Engineer: How does a binder cover exposed aromatic rings without stranding the charged groups around them? That is the problem at this site on DNA polymerase III subunit chi from a Xanthomonadales bacterium.

The target sequence is MQVRFYQPETRFADDPQACLLGLVSQCYERGERVAWLVDDSATAALVDRRLWETPADSFIPHQIAGQDDDQACPVLILPSPHAPGARPVVINQRSAAVTTAAERVLELIPGDPSGQQQARQRWRAYQASGIKPELVRL

The starting nanobody is QVQLVEYGGGSVQAGGYLRLSCVASGSITKIYIMGWYRQAPGKERELVASITSDGSTNYADSVKGRFTISRDNAKNTVYLQMNSLKPEDTAVYYCAAIIRPRGLKKYWGQGTQVTVSS

This is the structural model for those sequences.
């Protein structure tokens, strides 16, 4: 399992989630199915709305988990406690580290101190499980 | 089967206007987003404008203030009003939509040529 923590650059400083939207667009264009993990329904609704409203590559089919055609959807947004299933790419916006057998895990380093501390805890959790996370600056 | 068909392409002089339409037909449960892409010769396809089912719009910077996207949900139709046309707007314009009959799929039209002469 490959784990990457993305550090937003200055152009993302006001909107760190925008770098995740770009990564999802790249995954969709490569035909890679994505599980987007979030902690709650409110965050799921925000991600869903952002995916509809983002310009250029906004035509990414997505939905929030709980519908009968979830398995057909290229990008599935999963509030806790929904599991990522067998999707090869996992975007983790939950407080806990990913423990499922994904091929790639994409982590975002948030701008606030509390979120940064939680990201460090997830980094250590990956290390404790024998995974070497990678830092990627965007 | 779902099909997107574009109408309204053609030739116009710089400073002119055109109105494109795109009709979605077939077995359609819901159209989440419709919009327009364009591709000039030798260039990659780029988003021009999009509109969601609740009416939120997006525009490429190169067309802001000149182009207006609108939607008729009852007719499953999207429109692109193109004003103050420039030679650099010359391209094939493609309608796109995300539609649910069986899962969410992205659909494309066949394209319509827009030519702007100076």
């Amino acid at each position: 399992m490959q784990v990457r923590f993305y550090q937003p650059e200055t152009r993302f400083a006001d909107d760190p989630q925008a770098c995740l939207l770009g990564l999802v667009s790249q995954c969709y264009e490569r035909g890679e199915r994505v599980a987007w993990l979030v902690d709650d329904s409110a965050t799921a609704a925000l991600v869903d709305r952002r995916l509809w409203e983002t310009p250029a590559d906004s035509f990414i089919p997505h939905q929030i988990a709980g519908q009968d055609d979830d398995q057909a959807c290229p990008v599935l947004i999963l509030p806790s406690p929904h599991a990522p299933g067998a999707r090869p790419v996992v975007i983790n916006q939950r407080s806990a580290a990913v423990t499922t057998a994904a091929e790639r895990v994409l982590e975002l380093i948030p701008g606030d101190p509390s979120g940064q501390q939680q990201a460090r805890q997830r980094w250590r959790a990956y290390q404790a499980s024998g995974i070497k996370p990678e830092l990627v600056r965007l | 089967q779902v099909q997107l068909v574009e109408y309204g392409g053609g030739s116009v002089q710089a400073g002119g206007y055109l109105r494109l339409s795109c009709v979605a037909s077939g077995s359609i449960t819901k159209i989440y987003i419709m919009g327009w892409y364009r591709q000039a010769p030798g260039k990659e396809r780029e988003l021009v404008a999009s509109i969601t089912s609740d009416g939120s719009t997006n525009y490429a910077d190169s067309v802001k203030g000149r182009f207006t996207i609108s939607r008729d949900n009852a007719k499953n139709t999207v429109y692109l009003q193109m004003n103050s046309l420039k030679p650099e707007d010359t391209a094939v314009y493609y309608c796109a939509a995300i539609i649910r009959p069986r899962g969410l799929k992205k659909y494309w039209g066949q394209g319509t040529q827009v030519t702007v002469s100076s």

Both are numbered sequentially, with no antibody numbering scheme.

Analyst: Every structure and outcome here is computed, and none is confirmed by experiment. The starting nanobody has no reliably predicted pose.

Engineer: The first round is Lys106Arg in the binder's CDR3, where the lysine has no contacts we can assign. What happens?

Analyst: It comes out ahead in the prediction and becomes the baseline. Arg106 lies against the target's Tyr28, Phe59 and Pro61, forms a salt bridge with Glu29 and hydrogen-bonds to the Phe59 backbone. Its flat guanidinium group probably suits a patch offering both rings and an acid.

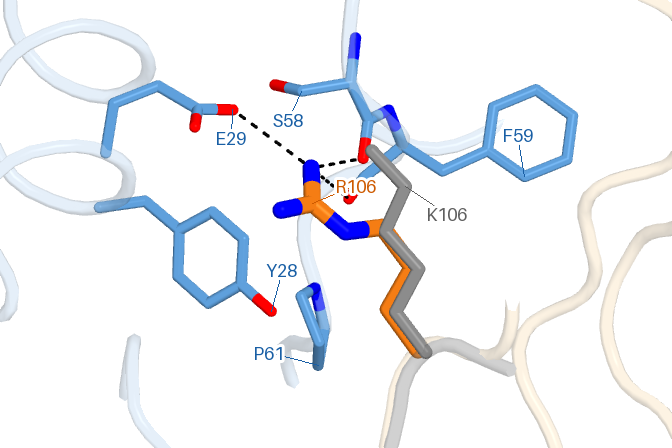
Lys106Arg near target Tyr28, Glu29, Phe59 and Pro61, with the old side chain gray, the new one orange and target residues blue. In every panel, a dashed line is a polar contact in that particular model; the discussion ignores those that don't recur across predictions.

Engineer: What about Ile33Pro in CDR1? The isoleucine rests against the target's Trp52 and Phe59.

Analyst: The calculation strongly disfavors it, and the pose becomes uncertain. Proline shortens the side chain and constrains the backbone, and either change might unsettle this particular baseline.

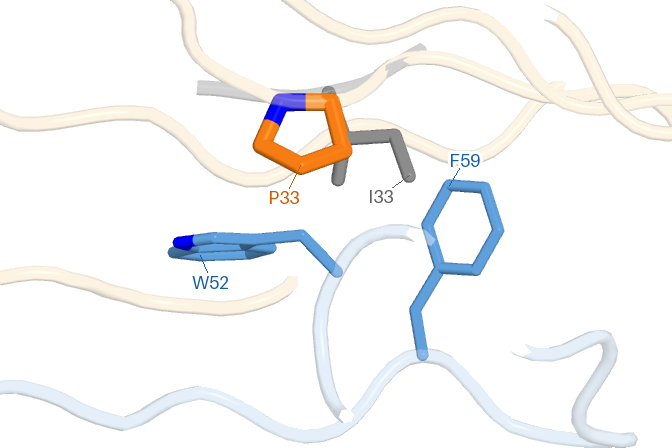
Ile33Pro overlaid on the baseline pose, beside target Trp52 and Phe59.

Engineer: Next come Tyr32Trp in CDR1, Asp54Tyr in CDR2, and Ala96Trp and Arg100Phe in CDR3. On the target, Tyr32 touches Trp52, Asp54 pairs with Arg49, and Ala96 meets Phe59. Arg100 hydrogen-bonds to Gln63 and Gln67 and pairs with Asp69.

Analyst: Computed binding goes down sharply, with no dependable pose. The set removes salt bridges and adds bulky rings, but no single mutation can be blamed.

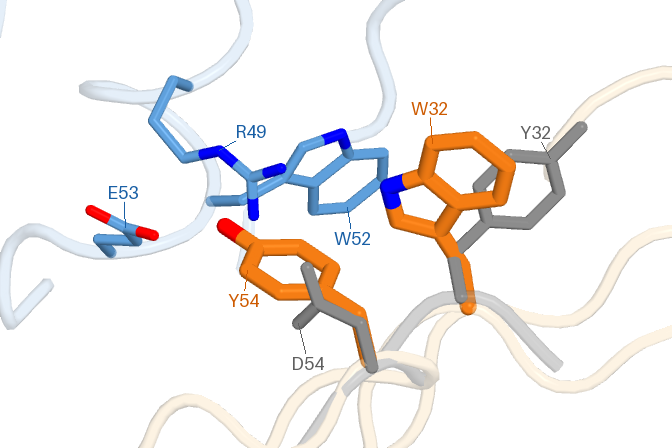
Tyr32Trp and Asp54Tyr overlaid on the baseline pose, near target Arg49, Trp52 and Glu53.

Engineer: How does Ser50Thr fare? That CDR2 serine sits against the target's Phe59.

Analyst: It scores far below the baseline, and the model cannot place the binder with confidence. Threonine adds just a methyl group, so space beside that ring may be tight.

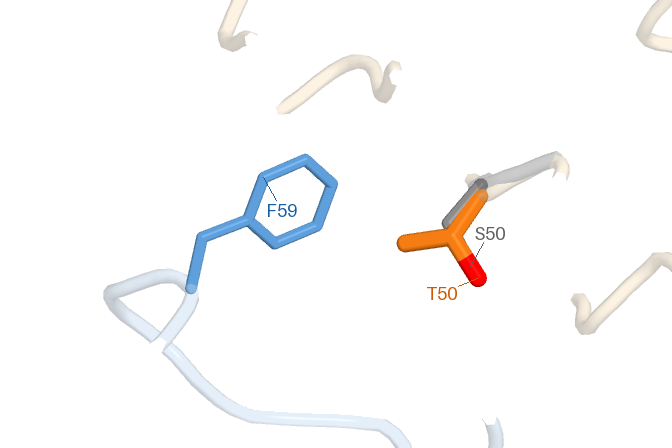
Ser50Thr overlaid on the baseline pose, beside target Phe59.

Engineer: Consider Gly35Glu in CDR1 with Ala97Ser, Leu104Pro and Arg106Tyr in CDR3. Gly35 and Ala97 graze the target's Phe59, Leu104 contacts its Pro61, His62 and Cys73, and Arg106 holds the patch around its Tyr28 and Glu29.

Analyst: Together they are expected to reduce affinity greatly, and no clear pose emerges. A charge beside a nonpolar ring, a stiffened loop and the lost arginine are all plausible causes that this round cannot separate.

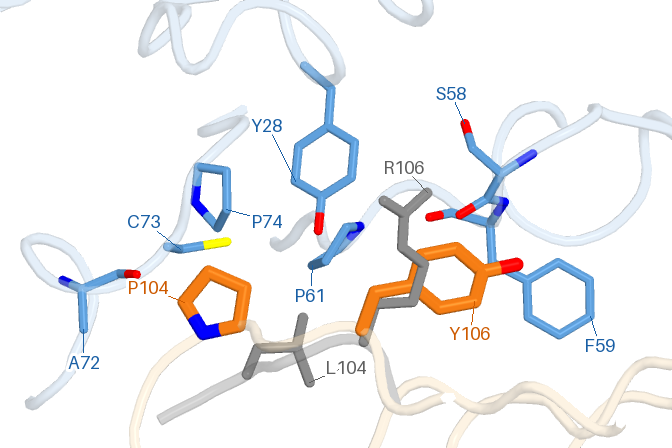
Leu104Pro and Arg106Tyr overlaid on the baseline pose, near target Tyr28, Phe59, Pro61 and Cys73.

Engineer: And Leu104Ile alone, at that same contact with the target's Pro61, His62 and Cys73?

Analyst: It comes out behind in the prediction, and its placement is uncertain. Isoleucine is similarly hydrophobic but branches nearer the backbone, which may not suit the loop as it stands.

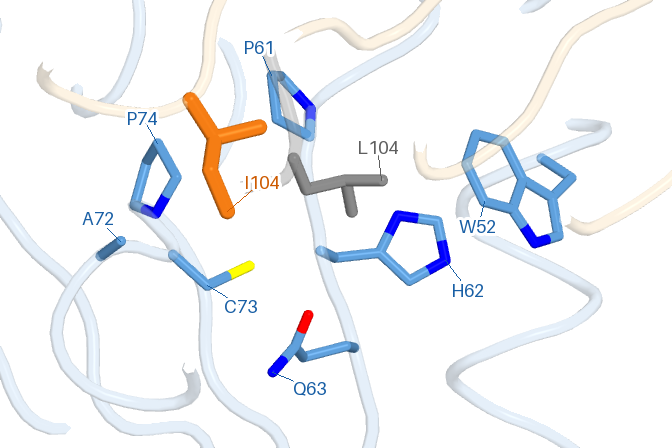
Leu104Ile near target Trp52, Pro61, His62 and Cys73.

Engineer: What does Gly35Ala do, given that the glycine only brushes the target's Phe59?

Analyst: Computed binding drops steeply, and the pose is no longer trustworthy. Glycine may leave room for the ring, or allow a backbone shape that alanine resists.

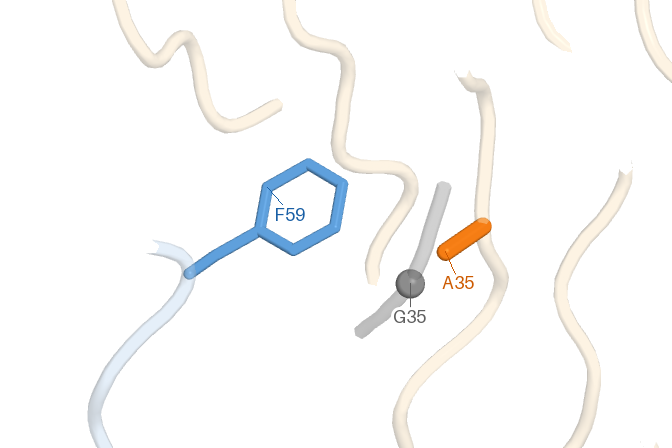
Gly35Ala beside target Phe59.

Engineer: Now Ile33Pro and Leu104Ile are combined with Ile98Val and Pro101His, both in CDR3. On the target, Ile33 touches Trp52 and Phe59, Leu104 touches Pro61, His62 and Cys73, and Ile98 touches Trp52, Phe59, Ile60 and Pro61. Pro101 has no consistent partner.

Analyst: The combination is strongly favored by the calculation, and all four mutations enter the baseline. Pro33 retains both aromatic partners, Val98 keeps all but Ile60, and Ile104 trades His62 for Trp52. His101 finds no lasting contact. Hydrogen bonds to the target's backbone are lost, from binder Tyr37 and Arg106 to Phe59 and from binder Asn58 to Glu53.

Ile33Pro and Leu104Ile each scored below the baseline alone, so their effects depend on context. The loops may settle differently around the target's Trp52, but the contacts do not show which mutation deserves credit.

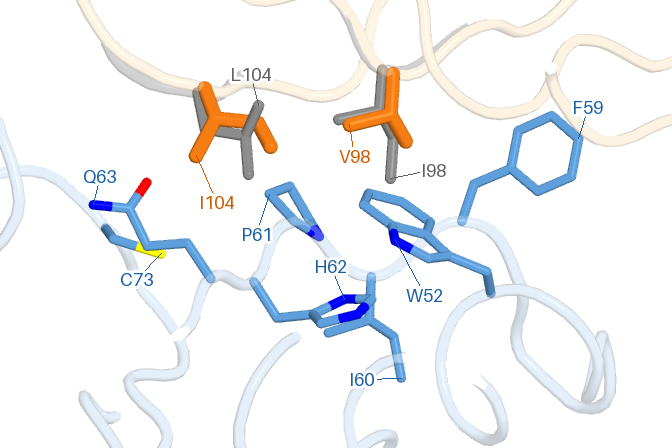
Leu104Ile and Ile98Val near target Trp52, Phe59, Pro61 and Cys73.

Engineer: Take Arg100Ser, Ile104Asn, Lys105Phe and Arg106Ala, all in CDR3. Arg100 engages the target's Gln63, Gln67 and Asp69, Ile104 its Trp52, Pro61 and Cys73, and Lys105 just reaches its Pro61. Arg106 keeps its packing and salt bridge, and now hydrogen-bonds to the target's Ser58 backbone.

Analyst: That variant falls far behind in the prediction and has no settled pose. Losing both arginines while making a hydrophobic contact polar probably costs too much, though the individual shares are unknown.

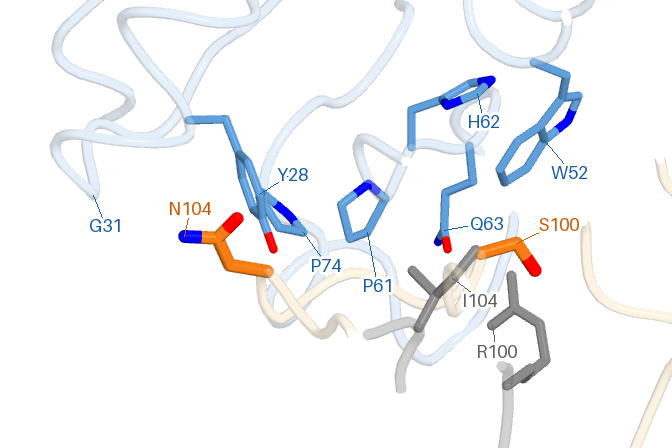
Ile104Asn and Arg100Ser overlaid on the baseline pose, near target Trp52, Pro61, His62 and Gln63.

Engineer: What about Arg100Leu by itself, replacing the partner of the target's Gln63, Gln67 and Asp69?

Analyst: It is expected to reduce affinity substantially. Leu100 only skims Asp69. The binder's Gly103 gains a backbone hydrogen bond to that aspartate, and its Ile104 shifts from the target's Trp52 and Cys73 to Gln63. Binder Tyr37 also loses its packing against target Phe59. The arginine's polar contacts seem to help position the wider interface.

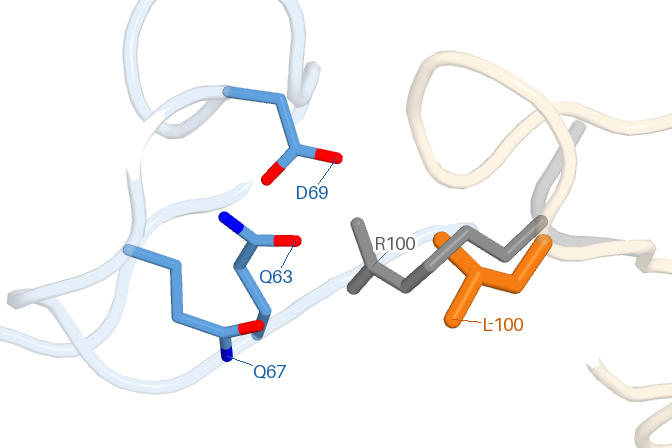
Arg100Leu near target Gln63, Gln67 and Asp69.

Engineer: Gly35Tyr puts a ring where the glycine scarcely meets the target's Phe59. What is the result?

Analyst: It scores well below the baseline, without a credible pose. Alanine also fared badly here, which suggests that this position has little tolerance for a side chain.

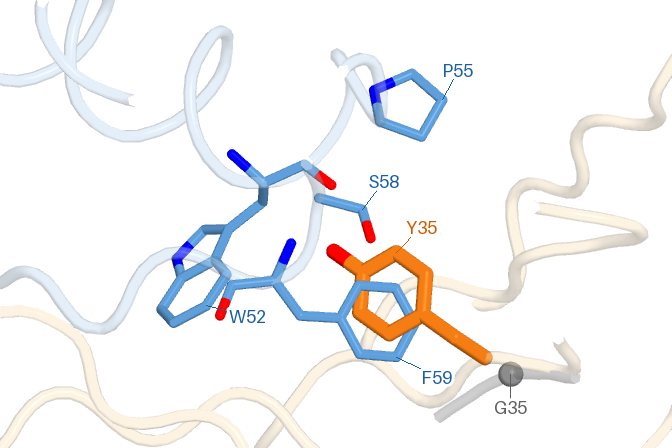
Gly35Tyr overlaid on the baseline pose, near target Trp52, Pro55, Ser58 and Phe59.

Engineer: How about Arg106Phe? The arginine spans the target's Tyr28, Phe59 and Pro61, with polar links to Glu29 and the Ser58 backbone.

Analyst: The calculation disfavors it heavily. Phe106 retains only the contact with the target's Phe59. Since lysine also ranks below arginine, neither a ring nor a charge appears sufficient, and arginine's mix of reach, flatness and hydrogen bonding may be what counts.

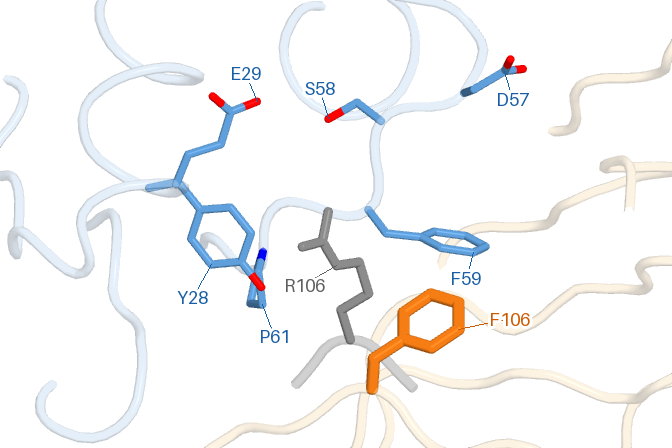
Arg106Phe near target Tyr28, Glu29, Ser58, Phe59 and Pro61.

Engineer: And Arg100Pro, again at the contact with the target's Gln63, Gln67 and Asp69?

Analyst: Computed binding goes down a long way, and the docking is unresolved. Like leucine, proline offers no charge or side-chain hydrogen bonds, which likely explains both results.

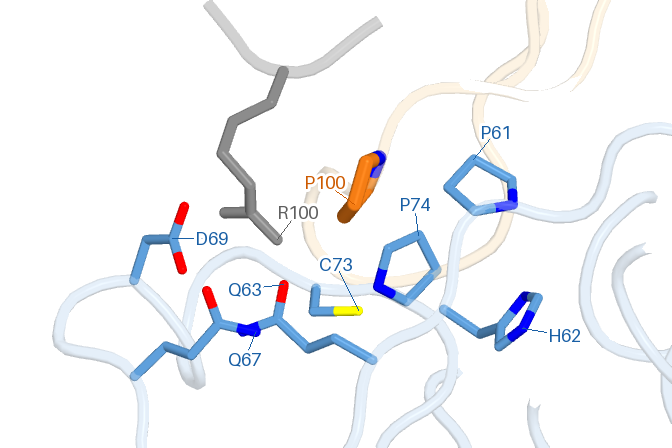
Arg100Pro overlaid on the baseline pose, near target Gln63, Gln67 and Asp69.

Engineer: In CDR2, the binder's Thr52 lightly touches the target's Trp52. What does Thr52Trp do?

Analyst: It scores below the baseline. The new ring does pack against the target's tryptophan, but binder Asn58 loses contact with target Pro55. The extra bulk may displace neighboring parts of CDR2.

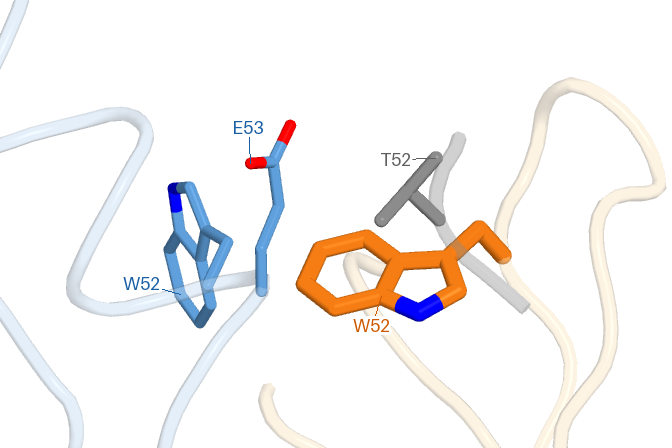
Binder Thr52Trp beside target Trp52 and Glu53.

Engineer: What about Ser56Thr, also in CDR2, where the serine has no regular target contact?

Analyst: It is expected to enhance affinity and is carried forward. Thr56 rests against the target's Glu53, binder Thr52 now packs against target Trp52, and binder Asn58 regains its hydrogen bond to the Glu53 backbone. The added methyl may help seat the loop.

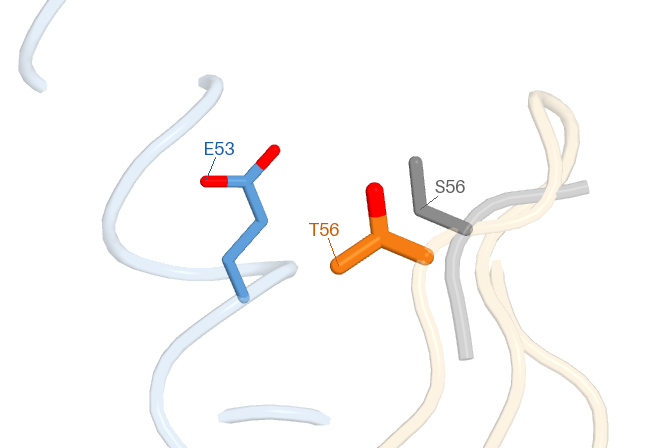
Ser56Thr beside target Glu53.

Engineer: Which design is best overall?

Analyst: The one carrying Ile33Pro, Ser56Thr, Ile98Val, Pro101His, Leu104Ile and Lys106Arg. It comes out far ahead of the start in the prediction, with a confidently modelled interface.

Its sequence is QVQLVEYGGGSVQAGGYLRLSCVASGSITKIYPMGWYRQAPGKERELVASITSDGTTNYADSVKGRFTISRDNAKNTVYLQMNSLKPEDTAVYYCAAVIRHRGIKRYWGQGTQVTVSS

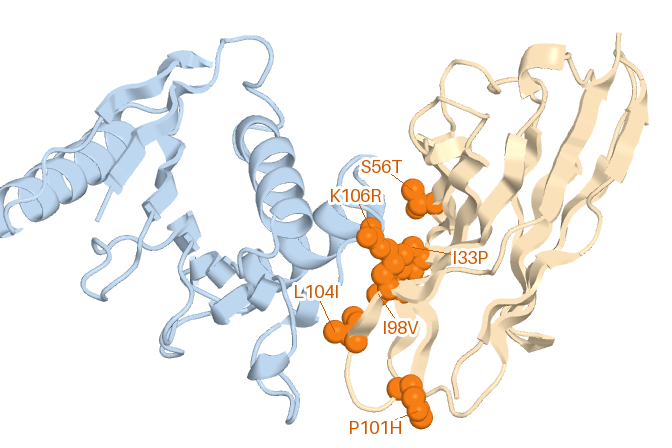
The final complex, with the target pale blue, the binder pale orange and side chains that differ from the start as orange spheres.

Engineer: So what does this target want from a binder?

Analyst: The predictions favor close, mostly nonpolar packing over the target's Trp52, Phe59 and Pro61. The binder supplies it through Tyr32, Pro33, Ala96, Val98, Ile104 and framework Tyr37, with small residues at 35, 50 and 52. Alongside, binder Thr56 and Asn58 meet the target's Glu53, while Asn58 and framework Leu47 cover its Pro55.

They also favor arginine at two binder positions. Arg100 engages the target's Gln63 and Asp69. Arg106 lies across its Tyr28, Phe59 and Pro61, although the Glu29 salt bridge is absent from the final model.

The calculation disfavors nonpolar replacements for those arginines and added bulk at binder positions 35, 50 and 52. Pro33 and Ile104 are favored only together with Val98 and His101, so those four are best kept as a set.